A tryptophan on a helix, with a leucine and an arginine close by, marks this site on an aminoglycoside phosphotransferase domain-containing protein from Rhodobacterales.

The target: MTMRDDTIARFLSGTRWGDARRVRLAGDASNRRYDRLLGPDEGESHVLMDAPPDRGEDIRPFVHIAEWLTQAGLAAPACLERDERQGLLVLEDLGDDIYARVLERAPAQETPLYEAAVDMLAELHRHTPPEWLGTYDPPRMARLAALAWRWYRLEVTGAAEPREDAFAAAFEPVLARHAAPASVVILRDFHAENLIWRPDHNEHARVGLLDFQDALVGHPAYDLVSLLQDARRDVSGRVQDAMLDRFVRRTGADAEDFGAAFAVLGAQRNLRILGVFARLSLHFGKPHYVDLIPRVWSHLMADLDHPALTPVRDMVRADLPAPDQSHLQKLRDACGTIPTP

The starting design, a 94-residue minibinder: DDDNWLSRLSAREILRIYSWLVERAKRSSSSGGDDGLTAAEREKASRYALFLYHYKKAKEDGDDDYNGYSRADYERLYRQAQRRLRRFLERMRR

Predicted structure:
């Protein structure tokens, strides 16, 4: 029994879940932990979020965004009990039918699942973003893309050249030109591991939402990039094309402008997560994220072929080594060489 | 802490130390101790230099995500890495 376990037990004892059985759910890359709460009634299930503030976690953004999404008619988990000081939250259980798992067992459902997700995004974008939400602006996007230089390039090549700032400076105008209209709520981690299929619900409530606590105001293409250029599974090319067409038709976006934004934001996101995956191995003891890099790289190379990326294409190709097995092994082998928490 | 000569270096200066350590680690030395460090110690020194570079770069850029750590962990790890790197550098023949 840990002191944190005692804190959780005290929190739950003040609720109807004091005697509920706790079953650990799979974690994510963060310091948050999730337990399923079974009971007290037979068949009853809820979710405990354990987000310790002394590990840098904060439940307030999750609660604030979940309540806004619910007011917008979308399927975020209801927040049933909370302790903001201790970082504890009891949530509605949206079920086990994570998109990624449904698609593994029933690949033929790919089109209907992705159509539902795209239609839900189009509906989300009809709502005026709340004034308290921050903006995902070009300077921030460029600096986050440059994490690929800070973490991936530097470790793989060992090069002392400080090229990170040169890239960020070159990419910021490209982002400003093609991705500057920050007009909608973006959920940012909108992909098959964070969506729950709920076919017995109506319309957009069929798409259960997870991991939206990092939402910002951004460009309409961003969450489509996250959905379709998935780092963890292949989305068929036919589905990618059909979903882009579906979104453009439903929203009235200009197809050419939207395609440029999709490619530019695709490059931005894939560069960012290339850096983040390298960091997870190097500093957080999670070398299995390195195995995702080849798919991320493939998406990045495809995005770079778009004419909108011309100003930075050669720099990216020259600076970032392709993730061959020896380069990936360097990233895996570097795990555990610096003290971790 | 504030009296540590490494604490006064910029991110760019720490990156030069990192590159120097990486070059030394690449050089084949059958003795493994030419500069007062084993091959494992040279690799470890380069890792602490890399951490210090990332820390200093984030501070100079005004980043508030602490490169994915909590603030408390980040500061603790910084002090540890700085102390250990300083010890390694002082043991080397320069």
């Amino acid at each position: 029994m840990t002191m944190r376990d005692d804190t959780i037990a005290r929190f739950l004892s003040g609720t109807r879940w004091g005697d509920a059985r706790r079953v650990r759910l799979a974690g994510d890359a963060s310091n948050r932990r999730y337990d399923r709460l079974l009971g007290p009634d037979e068949g009853e299930s809820h979710v405990l979020m354990d987000a310790p503030p002394d590990r840098g976690e904060d439940i307030r953004p999750f609660v604030h965004i979940a309540e806004w999404l619910t007011q917008a008619g979308l399927a975020a988990p209801a927040c049933l009990e909370r302790d903001e000081r201790q970082g504890l939250l009891v949530l509605e259980d949206l079920g086990d039918d994570i998109y990624a798992r449904v698609l593994e067992r029933a690949p033929a459902q790919e089109t209907p699942l992705y159509e539902a997700a795209v239609d839900m995004l189009a509906e989300l974008h009809r709502h005026t973003p709340p004034e308290w939400l921050g903006t995902y602006d070009p300077p921030r996007m460029a600096r986050l893309a440059a994490l690929a230089w800070r973490w991936y390039r530097l470790e793989v090549t060992g090069a002392a050249e400080p090229r990170e700032d040169a890239f960020a400076a070159a990419f910021e105008p490209v982002l400003a030109r093609h991705a500057a209209p920050a007009s909608v709520v973006i959920l940012r981690d909108f992909h098959a591991e964070n969506l729950i299929w709920r076919p017995d619900h109506n319309e957009h409530a069929r798409v259960g939402l997870l991991d939206f606590q990092d939402a910002l105001v951004g460009h309409p293409a961003y969450d489509l990039v996250s959905l379709l250029q998935d780092a963890r599974r292949d989305v068929s090319g036919r589905v990618q094309d059909a979903m882009l067409d579906r979104f453009v038709r439903r929203t009235g976006a200009d197809a050419e402008d939207f395609g440029a934004a999709f490619a530019v934001l695709g490059a931005q996101r894939n560069l960012r997560i290339l850096g983040v995956f390298a960091r997870l191995s190097l500093h957080f003891g999670k070398p299995h994220y390195v195995d995702l890099i080849p798919r991320v790289w493939s998406h990045l190379m495809a995005d770079l072929d778009h004419p909108a990326l011309t100003p930075v294409r050669d720099m990216v190709r020259a600076d970032l080594p392709a993730p061959d097995q020896s380069h990936l092994q360097k990233l895996r082998d570097a795990c555990g060489t610096i003290p971790t928490p | 802490d504030d009296d540590n000569w490494l604490s006064r270096l910029s991110a760019r200066e720490i990156l030069r130390i990192y590159s120097w350590l990486v070059e030394r680690a690449k050089r084949s030395s059958s003795s493994g101790g030419d500069d007062g460090l084993t091959a494992a110690e040279r690799e470890k020194a380069s890792r602490y230099a890399l951490f210090l570079y990332h820390y200093k770069k984030a501070k100079e850029d005004g980043d508030d995500d602490y490169n994915g750590y909590s603030r408390a962990d980040y500061e603790r790890l910084y002090r540890q890495a700085q102390r250990r790197l300083r010890r390694f550098l002082e043991r080397m023949r320069r």

All structures and outcomes here are computed predictions, not measurements. Each step swaps binder residues in the best design so far, the incumbent.

## Step 1: Histidine to phenylalanine

What does H54F do to binding?

Result: Predicted binding is about unchanged, and the incumbent stays. In helix 2, His54 lies against target Arg150 and Trp151 and hydrogen-bonds to the Arg150 backbone. Phenylalanine loses that bond but reaches target Leu282 and His283, perhaps an even trade.

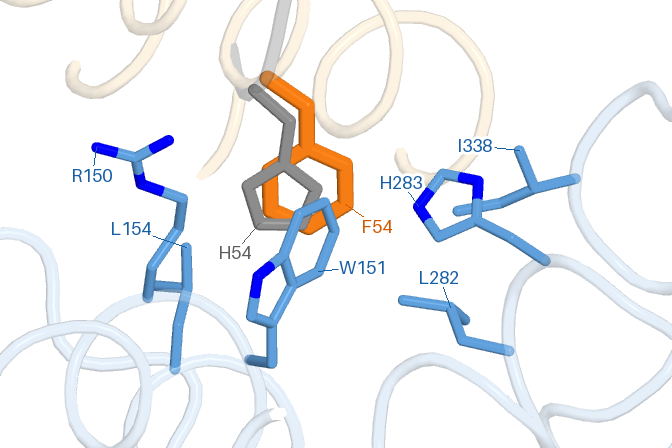
H54F, with the old side chain gray, the new one orange, and target residues including Arg150, Trp151 and His283 blue. These views use one predicted model apiece and draw its polar contacts as dashes; the discussion ignores those that don't recur across predictions.

## Step 2: Removing a charge

Is it correct that R76L outperforms the incumbent?

Result: No, it is modelled as on par and is not kept. Arg76, in helix 3, only grazes target Pro341, and leucine finds no lasting contact, so little seems at stake.

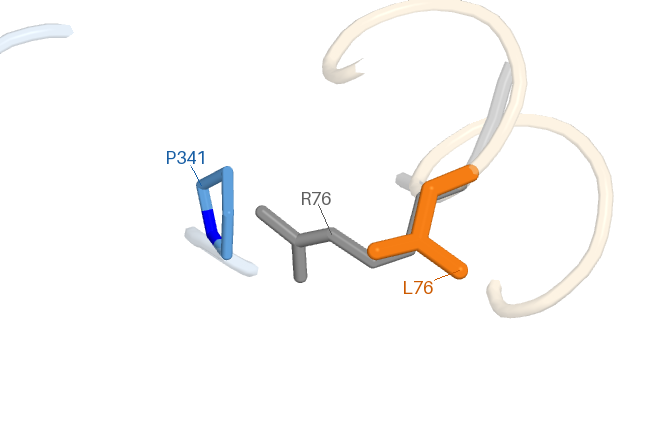
R76L beside target Pro341.

## Step 3: Reversing a charge

Is R84E an improvement or a regression?

Result: Neither, by prediction, so Arg84 stays. This helix 3 position holds no stable contact with the target under either charge.

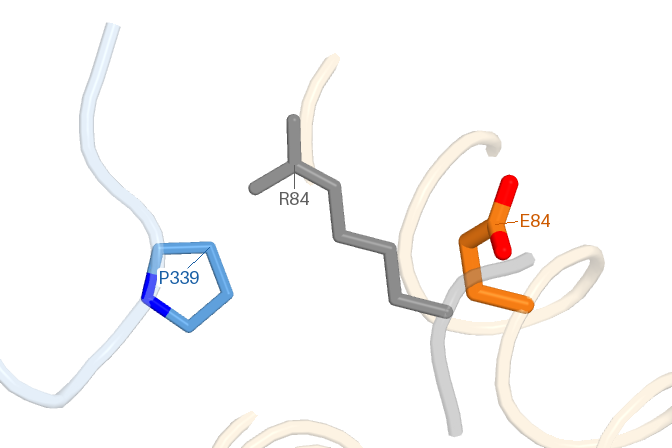
R84E with target Pro339.

## Step 4: Glycine in the loop

What affinity change is expected for Y69G?

Result: A predicted increase, making this the incumbent. Binder Tyr69 hydrogen-bonds to target His283 and rests against Phe284 and Pro341, whereas glycine merely brushes target Arg55 and Gly56. Elsewhere, binder Arg12, Phe51 and Asp61 gain contacts while others disappear. Possibly a more flexible, less bulky loop lets the helices settle better.

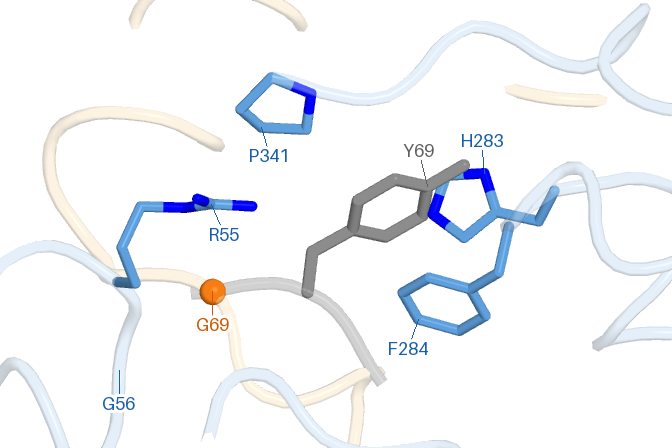
Y69G among target Arg55, Gly56, His283, Phe284 and Pro341.

## Step 5: Threonine in the loop

Can you tell whether G69T damages the interface?

Result: Yes, predicted binding suffers greatly, and Gly69 stays. Threonine only skims target His283 and Phe284, and binder Asp73 loses target Pro341. Its branched side chain may restrict a loop shape that glycine allows.

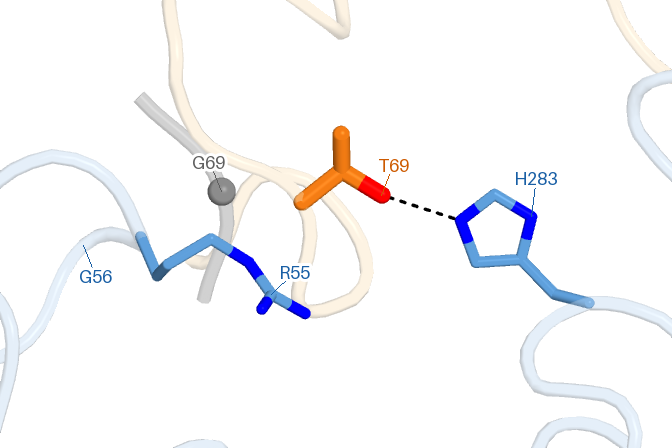
G69T with target Arg55, Gly56 and His283.

## Step 6: Aromatics in helix 1

Is complex formation favoured or disfavoured by Y18F with S19W?

Result: Strongly disfavoured in the prediction, so both are dropped. Binder Tyr18 leans on target Leu154, and binder Ser19 hydrogen-bonds to the backbone of target Ala160. The variant cannot be placed reliably. Tryptophan may crowd that backbone, but neither swap is tested alone.

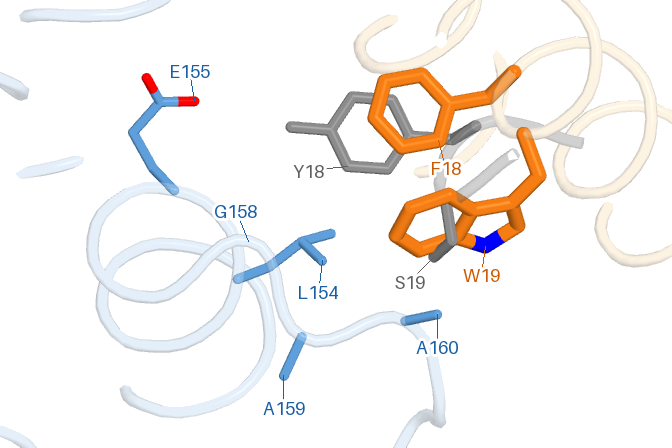
Y18F and S19W near target Leu154, Glu155 and Ala160.

## Step 7: Alanine to methionine

How does A58M affect binding?

Result: It impairs predicted binding and is discarded. Both side chains, in helix 2, scarcely reach target Arg150, and binder Asp65 even gains a salt bridge to target Arg279. The contacts do not explain the loss.

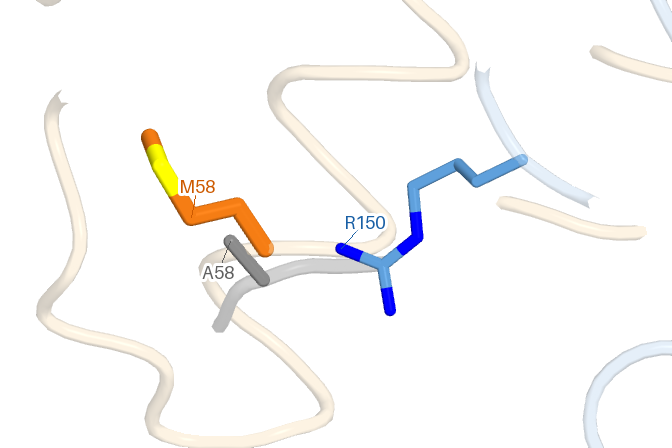
A58M beside target Arg150.

## Step 8: Charges in helix 1

Does L15K with S19D outperform the incumbent?

Result: No, the pair is predicted to do far worse and is dropped. Binder Leu15 nestles against target Leu154 and Pro162, with binder Ser19 on target Ala160. No trustworthy pose emerges for the variant, but burying charges on so nonpolar a patch is plausibly costly.

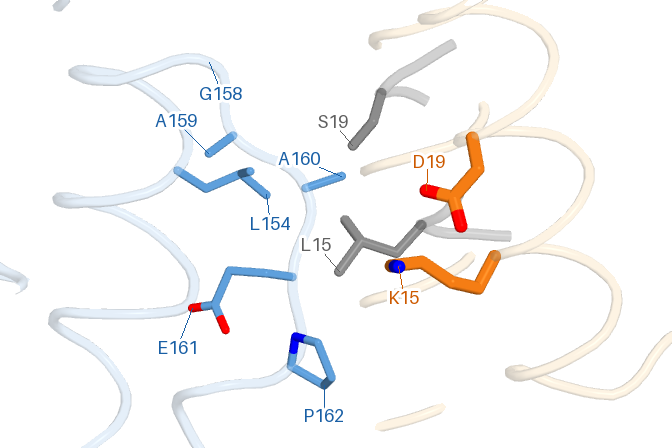
L15K and S19D near target Leu154, Ala160 and Pro162.

## Step 9: Arginine and glutamate

Is Y18R with D65E an improvement or a regression?

Result: A predicted improvement, and both swaps enter the incumbent. Where Tyr18 simply touches target Leu154, arginine hydrogen-bonds to its backbone and forms a salt bridge with target Glu155. In the binder's loop, Asp65 grazes target Arg279, while glutamate has no regular partner. Binder His54 also regains the backbone bond it lost with Y69G. The contacts suggest a role for Arg18, though the swaps are never separated.

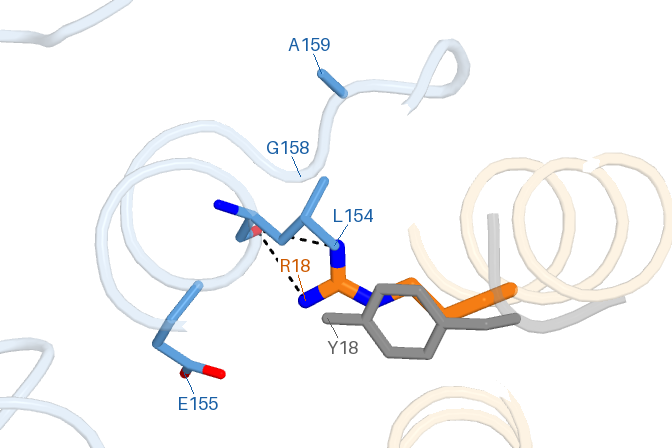
Y18R with target Leu154 and Glu155.

## Step 10: Trimming two side chains

What affinity change is expected for Y66F with L77V?

Result: A predicted decrease, so neither is kept. The binder's loop residue Tyr66 lies against target Trp151 and His283, contacts that phenylalanine loses here. In helix 3, Leu77 covers target Pro339, Thr340 and Pro341, a stretch the shorter valine hardly reaches. Either loss could matter.

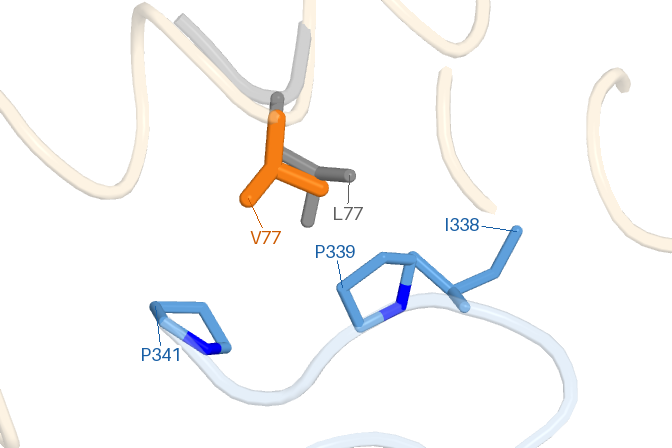
L77V near target Ile338, Pro339 and Pro341, with the old binder laid onto the new pose.

## Step 11: Two phenylalanines

Can you tell whether H54F with Y66F damages the interface?

Result: No, binding is expected to hold, though the incumbent stays. Binder Phe54 loses the backbone bond but still meets target Arg150, Trp151 and Ile338, and binder Phe66 retains target Trp151 and His283. A new salt bridge from binder Lys57 to target Glu164 may compensate.

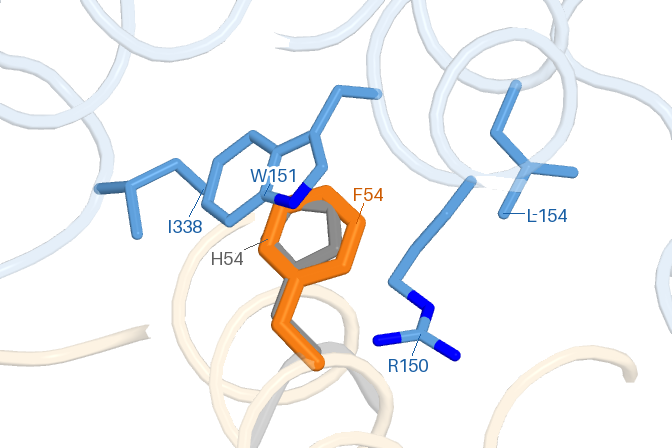
H54F among target Arg150, Trp151, Leu154 and Ile338.

## Step 12: Helices 2 and 3

Do H54F and L77V together favour complex formation?

Result: They strongly disfavour it in the model and are dropped. Phe54 again lacks the bond to target Arg150, this time losing Ile338 too, and binder Val77 keeps only target Pro339. Both valine variants fare poorly, which suggests, without proving, that leucine's reach matters.

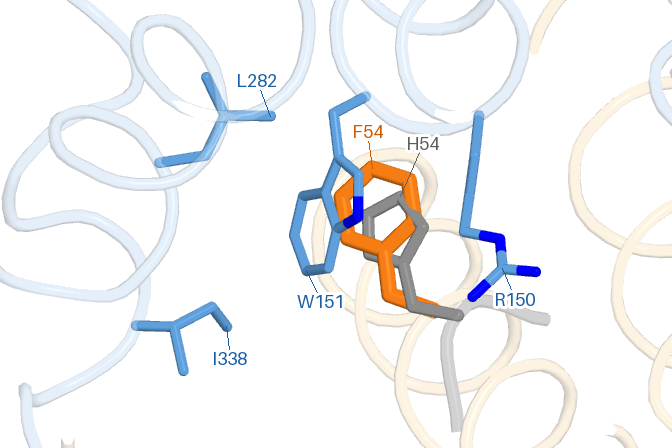
H54F with target Arg150, Trp151, Leu282 and Ile338.

## Step 13: Methionine and valine

What do L15M and H54V do to binding?

Result: They weaken predicted binding, and the incumbent stands. Binder Met15 keeps target Leu154 and Pro162 but loses Ala160. Binder Val54 gives up target Ile338 and the Arg150 backbone bond. A looser fit at either position could be responsible.

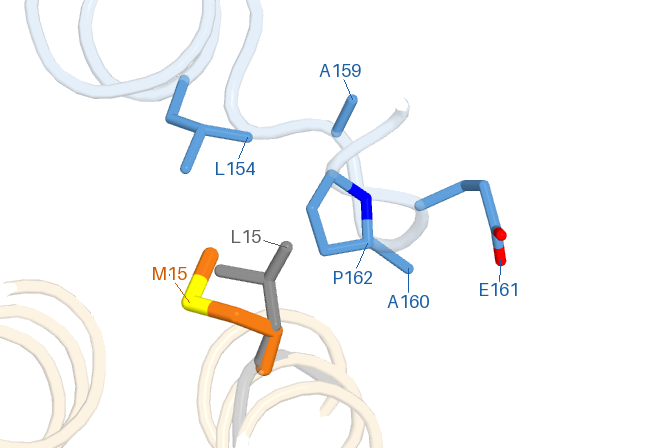
L15M near target Leu154, Ala160 and Pro162.

## Step 14: Removing a hydroxyl

Is it correct that Y66F alone outperforms the incumbent?

Result: No, it is predicted to underperform, so Tyr66 stays. Both rings contact target Trp151 and His283, leaving the decline unexplained. Since the swap is tolerated alongside H54F, its cost appears to depend on context.

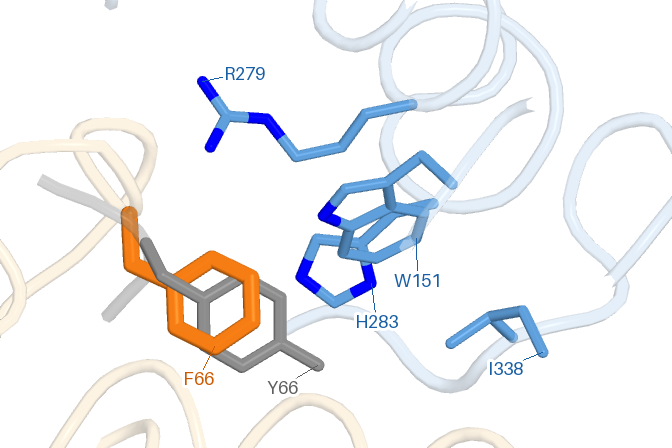
Y66F with target Trp151, Arg279 and His283.

## Step 15: Proline in helix 2

Is F51P with Y66F an improvement or a regression?

Result: A large predicted regression, and both are discarded. Binder Phe51 sits on target Ile338 and Pro339; in the variant the pose shifts, and proline meets target His283 and Ile338. Binder Phe66 disengages, and binder Arg47 loses its bonds to target Glu155 and Thr337. Proline may distort the helix, adding to the cost of Y66F.

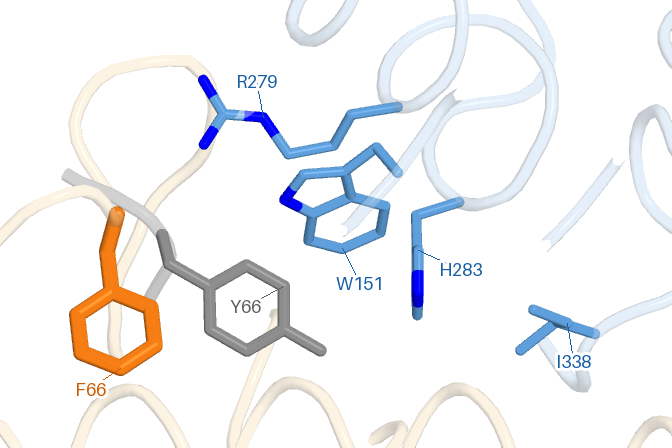
Y66F near target Trp151, His283 and Ile338.

## Step 16: Aspartate to alanine

What affinity change is expected for D73A?

Result: None to speak of is predicted, and Asp73 stays. Either residue in helix 3 rests on target Pro341, so the charge seems dispensable.

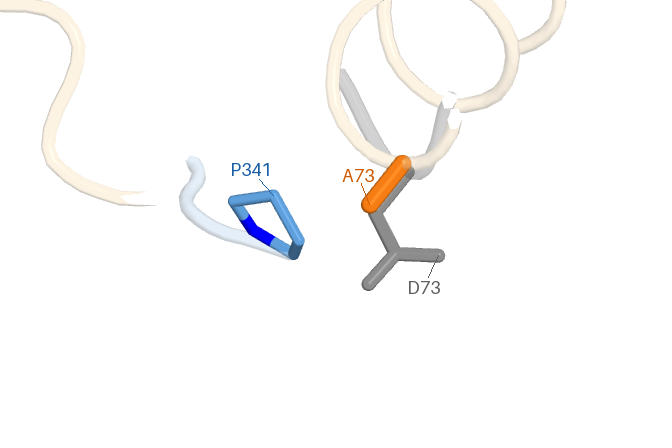
D73A beside target Pro341.

## What this target wants

The best design carries Y18R, D65E and Y69G. It is predicted to bind far better than the start, with a confidently modelled interface.

Its sequence: DDDNWLSRLSAREILRIRSWLVERAKRSSSSGGDDGLTAAEREKASRYALFLYHYKKAKEDGDDEYNGGSRADYERLYRQAQRRLRRFLERMRR

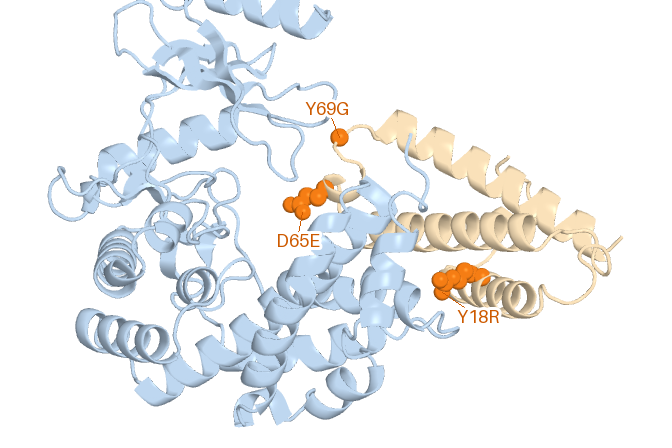
The final complex, target pale blue and binder pale orange, with side chains that differ from the start as orange spheres.

The predictions favour nonpolar cover over two patches: binder Leu15, Leu50 and Tyr53 around target Leu154, and binder Tyr48, Phe51 and Leu77 along the target's tail from Ile338 to Pro341. Target Trp151 is best met by rings, with histidine or phenylalanine at binder position 54 and preferably tyrosine at 66.

Around these, they favour complementary charges. Binder Arg18 and Arg47 pair with target Glu155, binder Arg12 and Arg16 with target Glu161, binder Lys57 with target Asp165, and binder Asp61 with target Arg150. The binder also does best with a small serine at 19 and glycine at 69, while positions 73, 76 and 84 tolerate the swaps tried.

The predictions disfavour threonine at 69 and methionine at 58. On the weaker evidence of paired swaps, they also discourage charge at 15, bulk or charge at 19, proline at 51, and valine at 54 or 77.